Point mutations in a nanobody against a Rhodobacter B12-binding domain

The target was the B12-binding domain of the uncharacterized 20.5 kDa protein in the bchF-crtJ intergenic region of Rhodobacter capsulatus: GATVLLIVPPGEQHTLGALIVAMELRRRGVSVRIVFAPGLSDLSRLMATTRFDAALITVGSMDRVEICAKLVKTLSSLTKGRMRVAIGGAIVSQRAEALARTGADLVTNDLSLVISEFSLV

The starting nanobody, numbered sequentially along its chain, was: QWQLVESGGGLVQAGGSLRLSCTASGRTFSTKFIGWYRQTAGNEREWVAFIFRSGHPLYADSVKGRFTISRDNAKNTVYLQMNSLKPEDTAVYYCARIGYDEEEDGLVDYWGQGTPVTVSS

Predicted complex (target, then binder):
Amino acid sequence: GATVLLIVPPGEQHTLGALIVAMELRRRGVSVRIVFAPGLSDLSRLMATTRFDAALITVGSMDRVEICAKLVKTLSSLTKGRMRVAIGGAIVSQRAEALARTGADLVTNDLSLVISEFSLV
Amino acid sequence: QWQLVESGGGLVQAGGSLRLSCTASGRTFSTKFIGWYRQTAGNEREWVAFIFRSGHPLYADSVKGRFTISRDNAKNTVYLQMNSLKPEDTAVYYCARIGYDEEEDGLVDYWGQGTPVTVSS
């Protein structure tokens, strides 16, 4: 199966939610590496040492649009726009348009949609 | 040279339908999403709908159930089917695209010139 980088943004305190997402992805046959509050050097090292098929940024209910934009831009720059990036979490229902404008390839709370649209299994 | 060309606007009676098109021409770039916005005089542009490269759509609450966004990637075209039109839908409708541009080494967005829609009661 595919390998996904699951990103919990800086300042996010919903670590249990991220672990639940990782467990559900693994149950469906997706390999998952979780990273908490990564900086540029962390992401650069991860991209250099592991082949990831996609990234999923998970956010809680707090407005994280600016942080998500920075992460999407960083991932795009490191992979020359080739990596597919999804954003999920509770804030999606309120800020979907703003999150999409970060340049993410998908904004949804539906893990099945992420799996099917990114062909992860 | 890049162009976004909107078409399909016009005058329609309340309850009627219109189909807007947005076609990109010029050099090819990877599109992350394409969306429709609308603007009335003296107001900021309001998000209406957008569609990801995968075909997954999102809608503003004000148009949900009445508007449908779709894309034809072979024609490099996105459509907005607007049904059950109301006078409140009167605006200039703008197409916007965001994608990765290799020459700019980053995400770039482009806007069309707008197509006016008038819904009379």

All structures and effects described here were predicted by computation at the binding interface, and none was measured.

The first step introduced Phe52Tyr and Asp105Gln into the starting nanobody, the initial template. Phe52 in CDR2 lay against target Ala100, Asp105, Leu106 and Val107, while the binder's own Asp105, in CDR3, had no steady partner. The variant was predicted probably to perform worse than the template and was dropped. It could not be placed reliably, so neither mutation could be singled out.

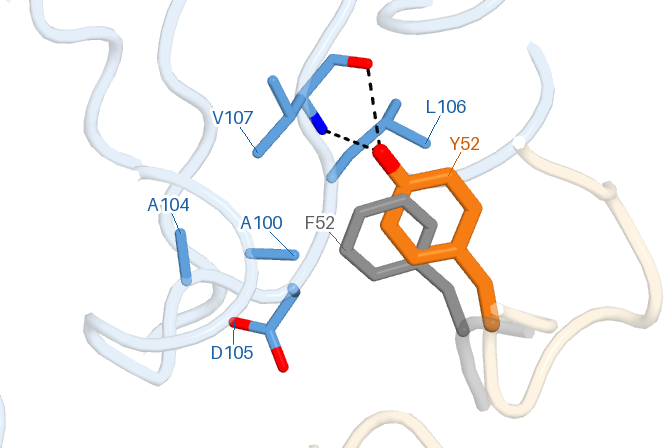
Phe52Tyr, with the old side chain gray, the new one orange, and target Ala100, Asp105, Leu106 and Val107 blue. Only one of the repeated predictions is pictured each time, with dashes for its possible hydrogen bonds; the discussion ignores those that don't recur across predictions.

The second step paired Lys32Tyr with Leu58Ile. Lys32 in CDR1 touched target Gly103 and formed a salt bridge with target Asp105; Leu58 in CDR2 grazed target Ala96 and Val107. Adding the pair was expected to make binding weaker, with some doubt, and it was rejected. No dependable complex emerged, although tyrosine's lack of positive charge may have contributed.

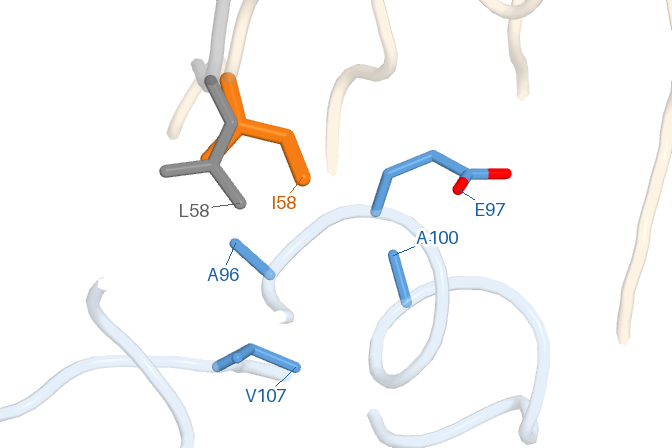
Leu58Ile beside target Ala96, Glu97, Ala100 and Val107.

Ser30Asn then altered a CDR1 residue without steady target contact. The modelled complex probably bound less tightly, and the template stood. The binder's position was uncertain, leaving the result unexplained.

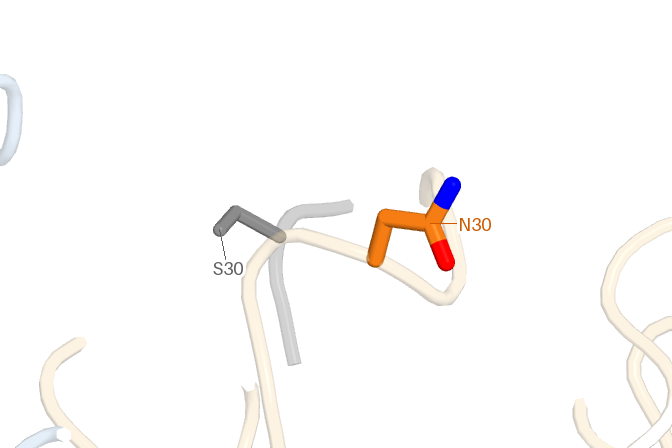
Ser30Asn, with no target residue close enough to draw.

The fourth step combined Phe50Asn and Ser54His in CDR2, where Phe50 rested on target Glu97 and Ala100, and Ser54 on target Glu117. The pair left predicted binding about the same and was not kept. Asn50 only brushed Ala100, and His54 met target Arg84 and Asp105. Binder Tyr37 and Asp109 lost their bonds to target Arg101, but new contacts from binder Lys32 and Tyr100 may have compensated.

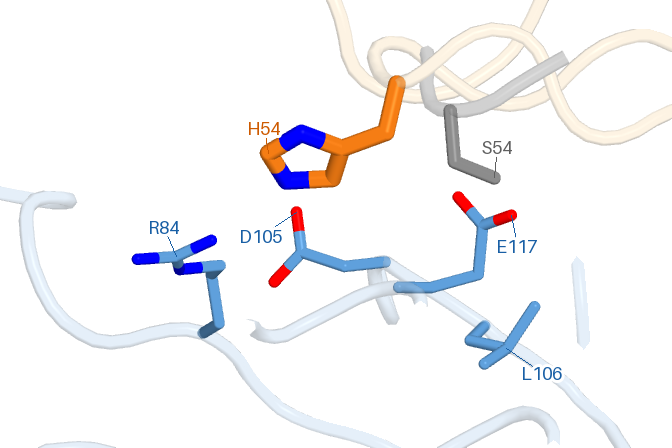
Ser54His among target Arg84, Asp105, Leu106 and Glu117.

Tyr100Trp enlarged a CDR3 residue that scarcely reached target Ser76. The variant was predicted to perform on par with the template, which was retained. Trp100 contacted target Lys73 and made a backbone hydrogen bond with target Arg101. The binder shifted, however, and its Phe33, Tyr37 and Phe50 each lost a contact, perhaps cancelling the gain.

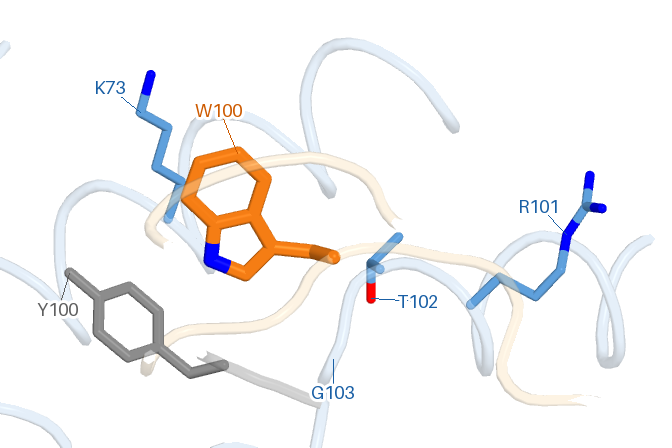
Tyr100Trp near target Lys73, Arg101 and Gly103, with the old binder laid onto the new pose.

The sixth step made Phe52Arg and Tyr100Asn, replacing the ring on target Ala100, Leu106 and Val107 and the one near target Ser76. These mutations were expected to make binding far weaker and were discarded. No reliable arrangement was found; a charged arginine plausibly suited the largely nonpolar patch poorly.

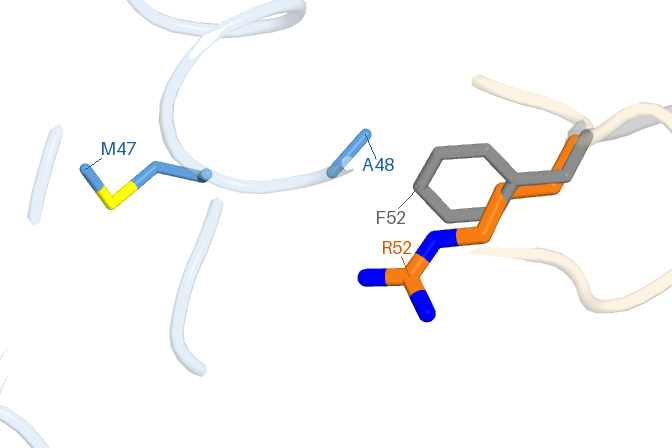
Phe52Arg near target Met47 and Ala48, with the old binder laid onto the new pose.

The seventh step joined Ile34Asp to Tyr100Trp. Ile34 in CDR1 had no steady partner, and Tyr100 grazed target Ser76. The modelled complex bound more tightly, and this variant became the template. Trp100 now lay against target Ser76 and Gly81, while binder Ile98 loosened from target Arg101. Since Tyr100Trp alone had been neutral, Asp34 apparently mattered, but it made no steady target contact to explain how.

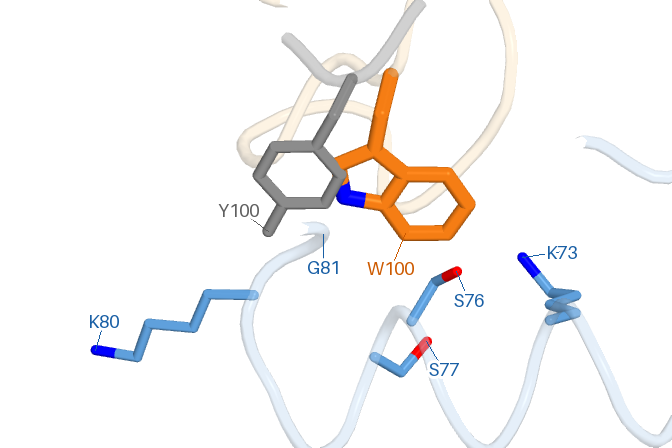
Tyr100Trp among target Lys73, Ser76, Ser77, Lys80 and Gly81.

Lys32Thr and Ser54Leu next replaced the lysine bridged to target Asp105 and the serine against target Glu117. Swapped into the template, they impaired predicted binding and were dropped. Thr32 hydrogen-bonded to the backbone of target Gly103, and Leu54 touched target Glu117 and Phe118. Although binder Arg53 took up a salt bridge to Asp105, losing those from Lys32 and from binder Asp109 to target Arg101 may have cost more.

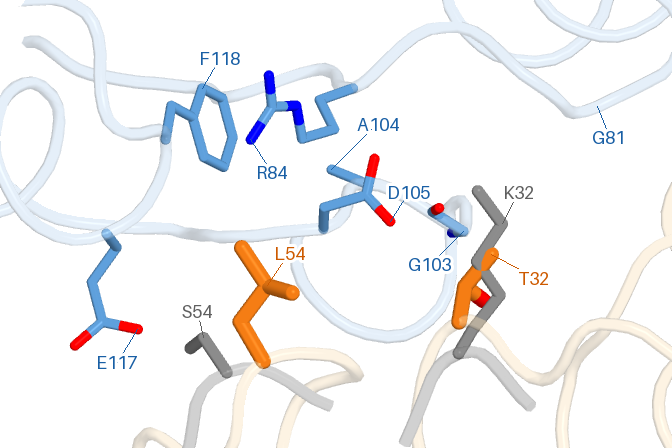
Lys32Thr and Ser54Leu with target Gly103, Asp105, Glu117 and Phe118.

The ninth step, Gly106Asp, added a charge where CDR3 just reached target Lys73. Predicted performance matched that of the template, which stayed. Asp106 formed a salt bridge with Lys73, as did binder Glu102 with target Arg82. Such pairs may only have repaid the cost of stripping water from their charges.

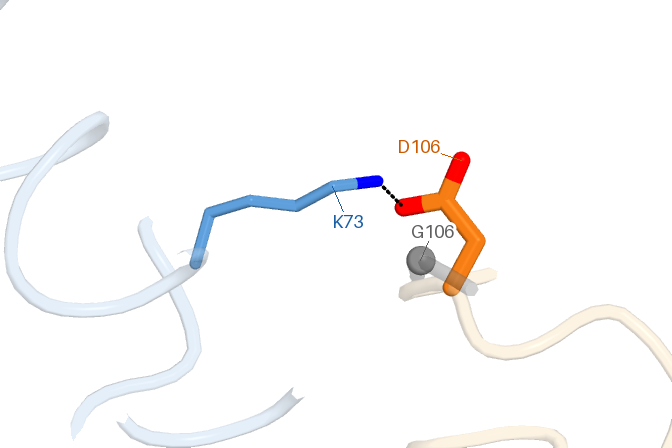
Gly106Asp beside target Lys73.

Ile98Leu reshaped a CDR3 side chain in marginal contact with target Arg101. This mutation was expected to make binding far tighter and was carried forward. Leu98 settled against Arg101, and binder Lys32 regained contact with target Gly103. Leucine branches farther from the backbone than isoleucine, which probably fitted it better to the arginine's long side chain.

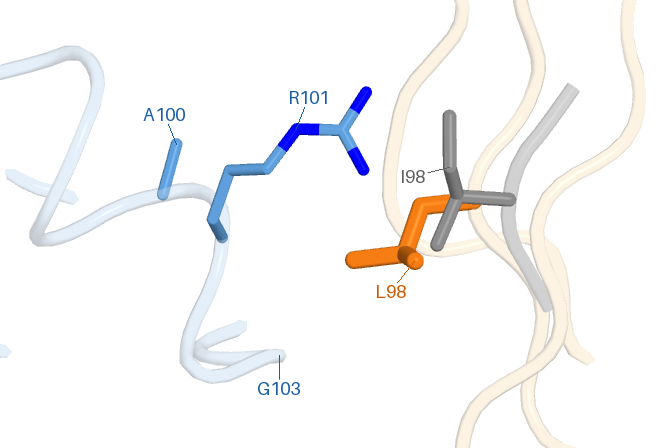
Ile98Leu with target Ala100, Arg101 and Gly103.

The eleventh step, Glu102Asp, shortened a CDR3 residue lying against target Lys80. The modelled complex bound about as tightly as the template, and glutamate was retained. Asp102 hardly reached Lys80, and binder Asp105 lost hydrogen bonds to target Lys73 and Ser77, suggesting that these polar contacts contributed little.

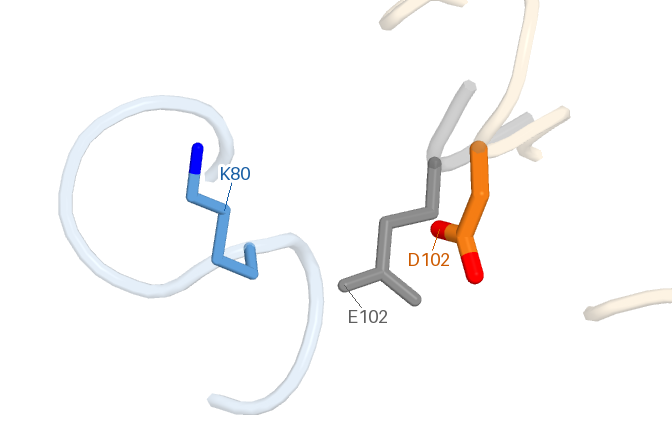
Glu102Asp beside target Lys80.

Trp100Leu removed the ring covering target Ser76, Ser77 and Gly81. The change did not appreciably alter predicted binding and was not adopted. Leu100 only skimmed Ser76 and Gly81, while binder Asp105 exchanged a hydrogen bond to target Lys73 for one to Ser76. The large ring thus seemed dispensable in this template.

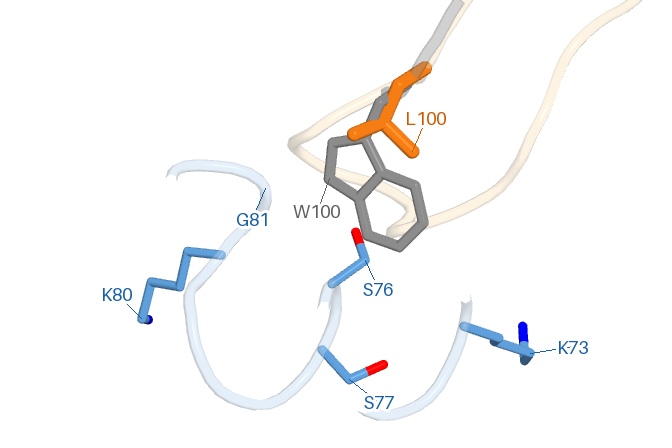
Trp100Leu among target Lys73, Ser76, Ser77, Lys80 and Gly81.

The thirteenth step made Leu58Ile alone, where leucine lightly touched target Ala96 and Val107. The variant was predicted to perform better and became the template. Ile58 sat firmly against Ala96, presumably because its branching brought nonpolar surface closer to the alanine. This pointed to Lys32Tyr as the liability in the second step, although the template had since changed.

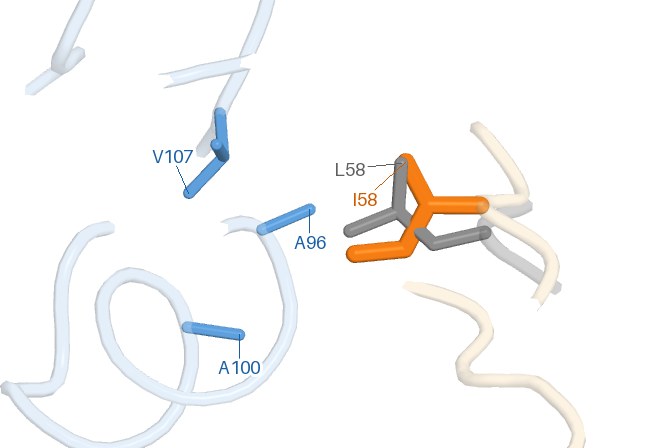
Leu58Ile beside target Ala96, Ala100 and Val107.

Glu104Leu replaced a CDR3 residue with no steady target partner. It was expected to make binding essentially no different and was left out. Leu104 likewise found no partner, so its hydrophobic surface probably went unused. Binder Trp100 gained contact with target Lys80, while binder Asp105 lost its hydrogen bonds to the target.

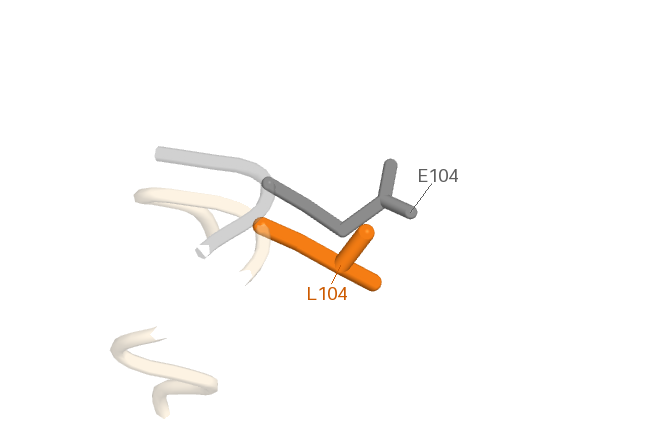
Glu104Leu, with no target residue close enough to draw.

The fifteenth step, Phe52Ile, exchanged the ring spanning target Ala100, Asp105, Leu106 and Val107 for a smaller, branched group. The modelled complex bound far less tightly, and phenylalanine stayed. Ile52 no longer reached Val107, and despite gains nearby, binder His56 and Ile58 lost contact with target Leu106 and Ala96, respectively. Hydrophobicity alone appeared insufficient; the ring's size and flatness probably helped seat CDR2.

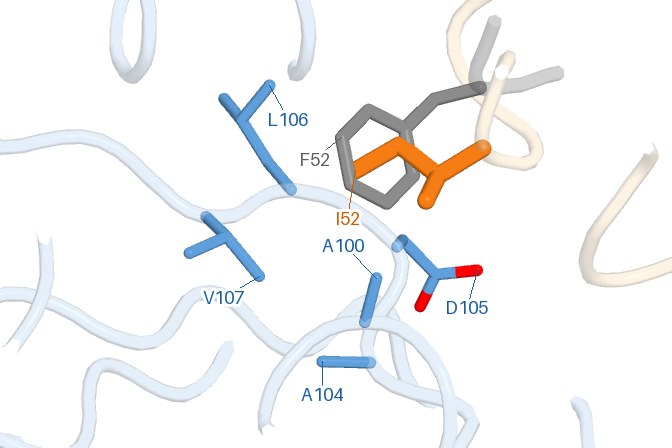
Phe52Ile against target Ala100, Asp105, Leu106 and Val107.

Phe52His and Trp100Asn then replaced the same ring and the one on target Ser76 and Gly81. Together they greatly impaired predicted binding and were rejected. The binder could not be positioned reliably. The smaller, more polar histidine was a likely cause, though Asn100 may have contributed.

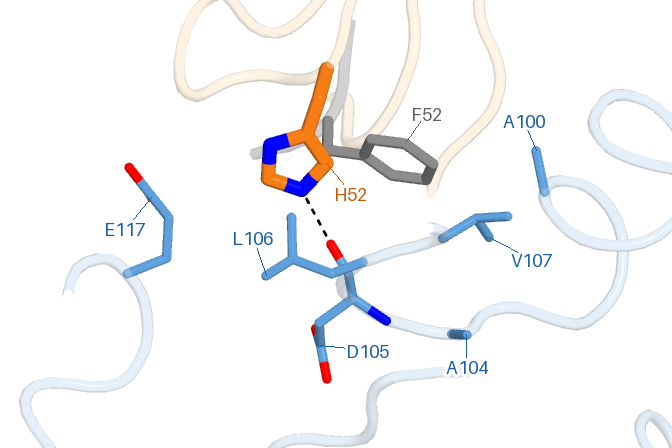
Phe52His with target Ala100, Asp105, Leu106, Val107 and Glu117.

The seventeenth step put Phe52Arg and Trp100Tyr at those same two contact sites. The variant was predicted to perform far worse, and the template was unchanged. Again no trustworthy complex emerged. Because tyrosine had been tolerated at binder position 100 in the starting design, the arginine was the likelier cause.

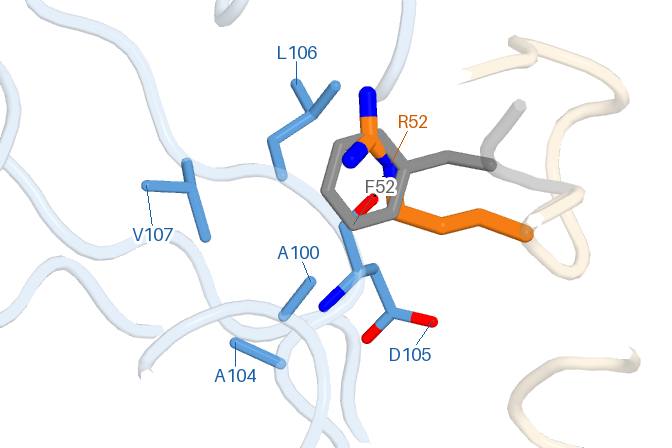
Phe52Arg against target Ala100, Asp105, Leu106 and Val107.

Ser30Asn and Gly99Ala changed residues in CDR1 and CDR3 that both lacked steady target contacts. Adding them was expected to make binding tighter, and both entered the template. Asn30 hydrogen-bonded to the backbone of target Gly81, while binder Lys32 lost a hydrogen bond to the backbone of target Gly103. Ala99 found no partner but may have stiffened its loop. As Ser30Asn alone had probably harmed the starting design, any benefit from it seemed to depend on Ala99 or the intervening mutations.

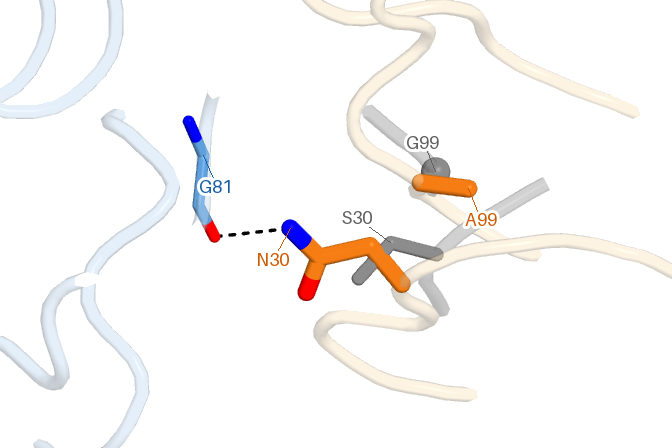
Ser30Asn and Gly99Ala with target Gly81.

The nineteenth step combined His56Trp in CDR2 with Leu107His in CDR3. His56 lay on target Leu106 and Leu113, and Leu107 on target Gly103. The modelled complex bound about as tightly as the template, and neither mutation was kept. Both new residues retained the old partners, suggesting some tolerance at these sites.

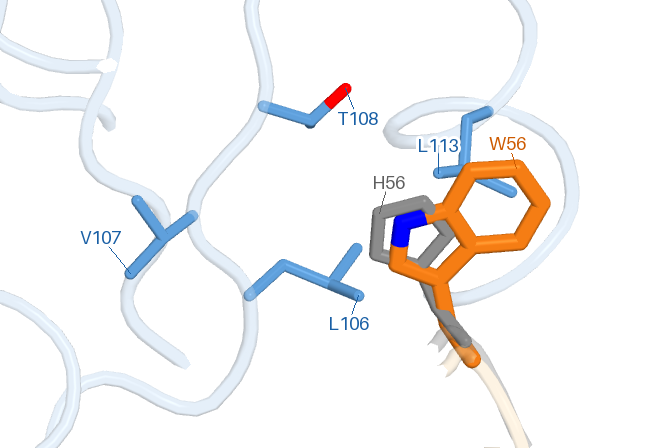
His56Trp beside target Leu106, Val107, Thr108 and Leu113.

The best design carried Ser30Asn, Ile34Asp, Leu58Ile, Ile98Leu, Gly99Ala and Tyr100Trp. It had a confidently modelled interface and was predicted to bind far better than the start: QWQLVESGGGLVQAGGSLRLSCTASGRTFNTKFDGWYRQTAGNEREWVAFIFRSGHPIYADSVKGRFTISRDNAKNTVYLQMNSLKPEDTAVYYCARLAWDEEEDGLVDYWGQGTPVTVSS

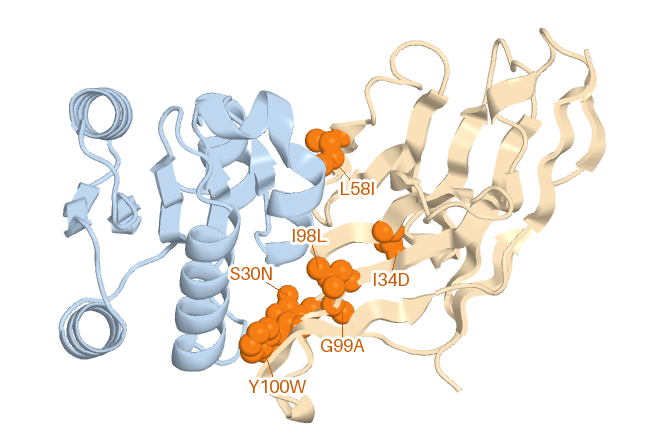
The whole final complex, with the target pale blue, the binder pale orange and side chains differing from the start as orange spheres.

Overall, the predictions favored close nonpolar fit: binder Phe52 across target Ala100, Leu106 and Val107, Leu98 against target Arg101, and Ile58 against target Ala96. Around these, the binder's aromatic Phe33, Tyr37, Trp47 and Phe50 covered the target helix bearing Glu97, Ala100 and Arg101, although none was tested alone. Complementary charges completed the site, with binder Lys32 and Arg53 facing target Asp105, and binder Asp109 facing target Arg101. In the binder, Asp34 with Trp100, and Asn30 with Ala99, were supported only as pairs.

The predictions argued most strongly against replacing binder Phe52, whether with a smaller, polar or charged residue, and more tentatively against removing the charge of Lys32. They offered little reward for extra salt bridges from CDR3, or for hydrophobic side chains that did not reach the target.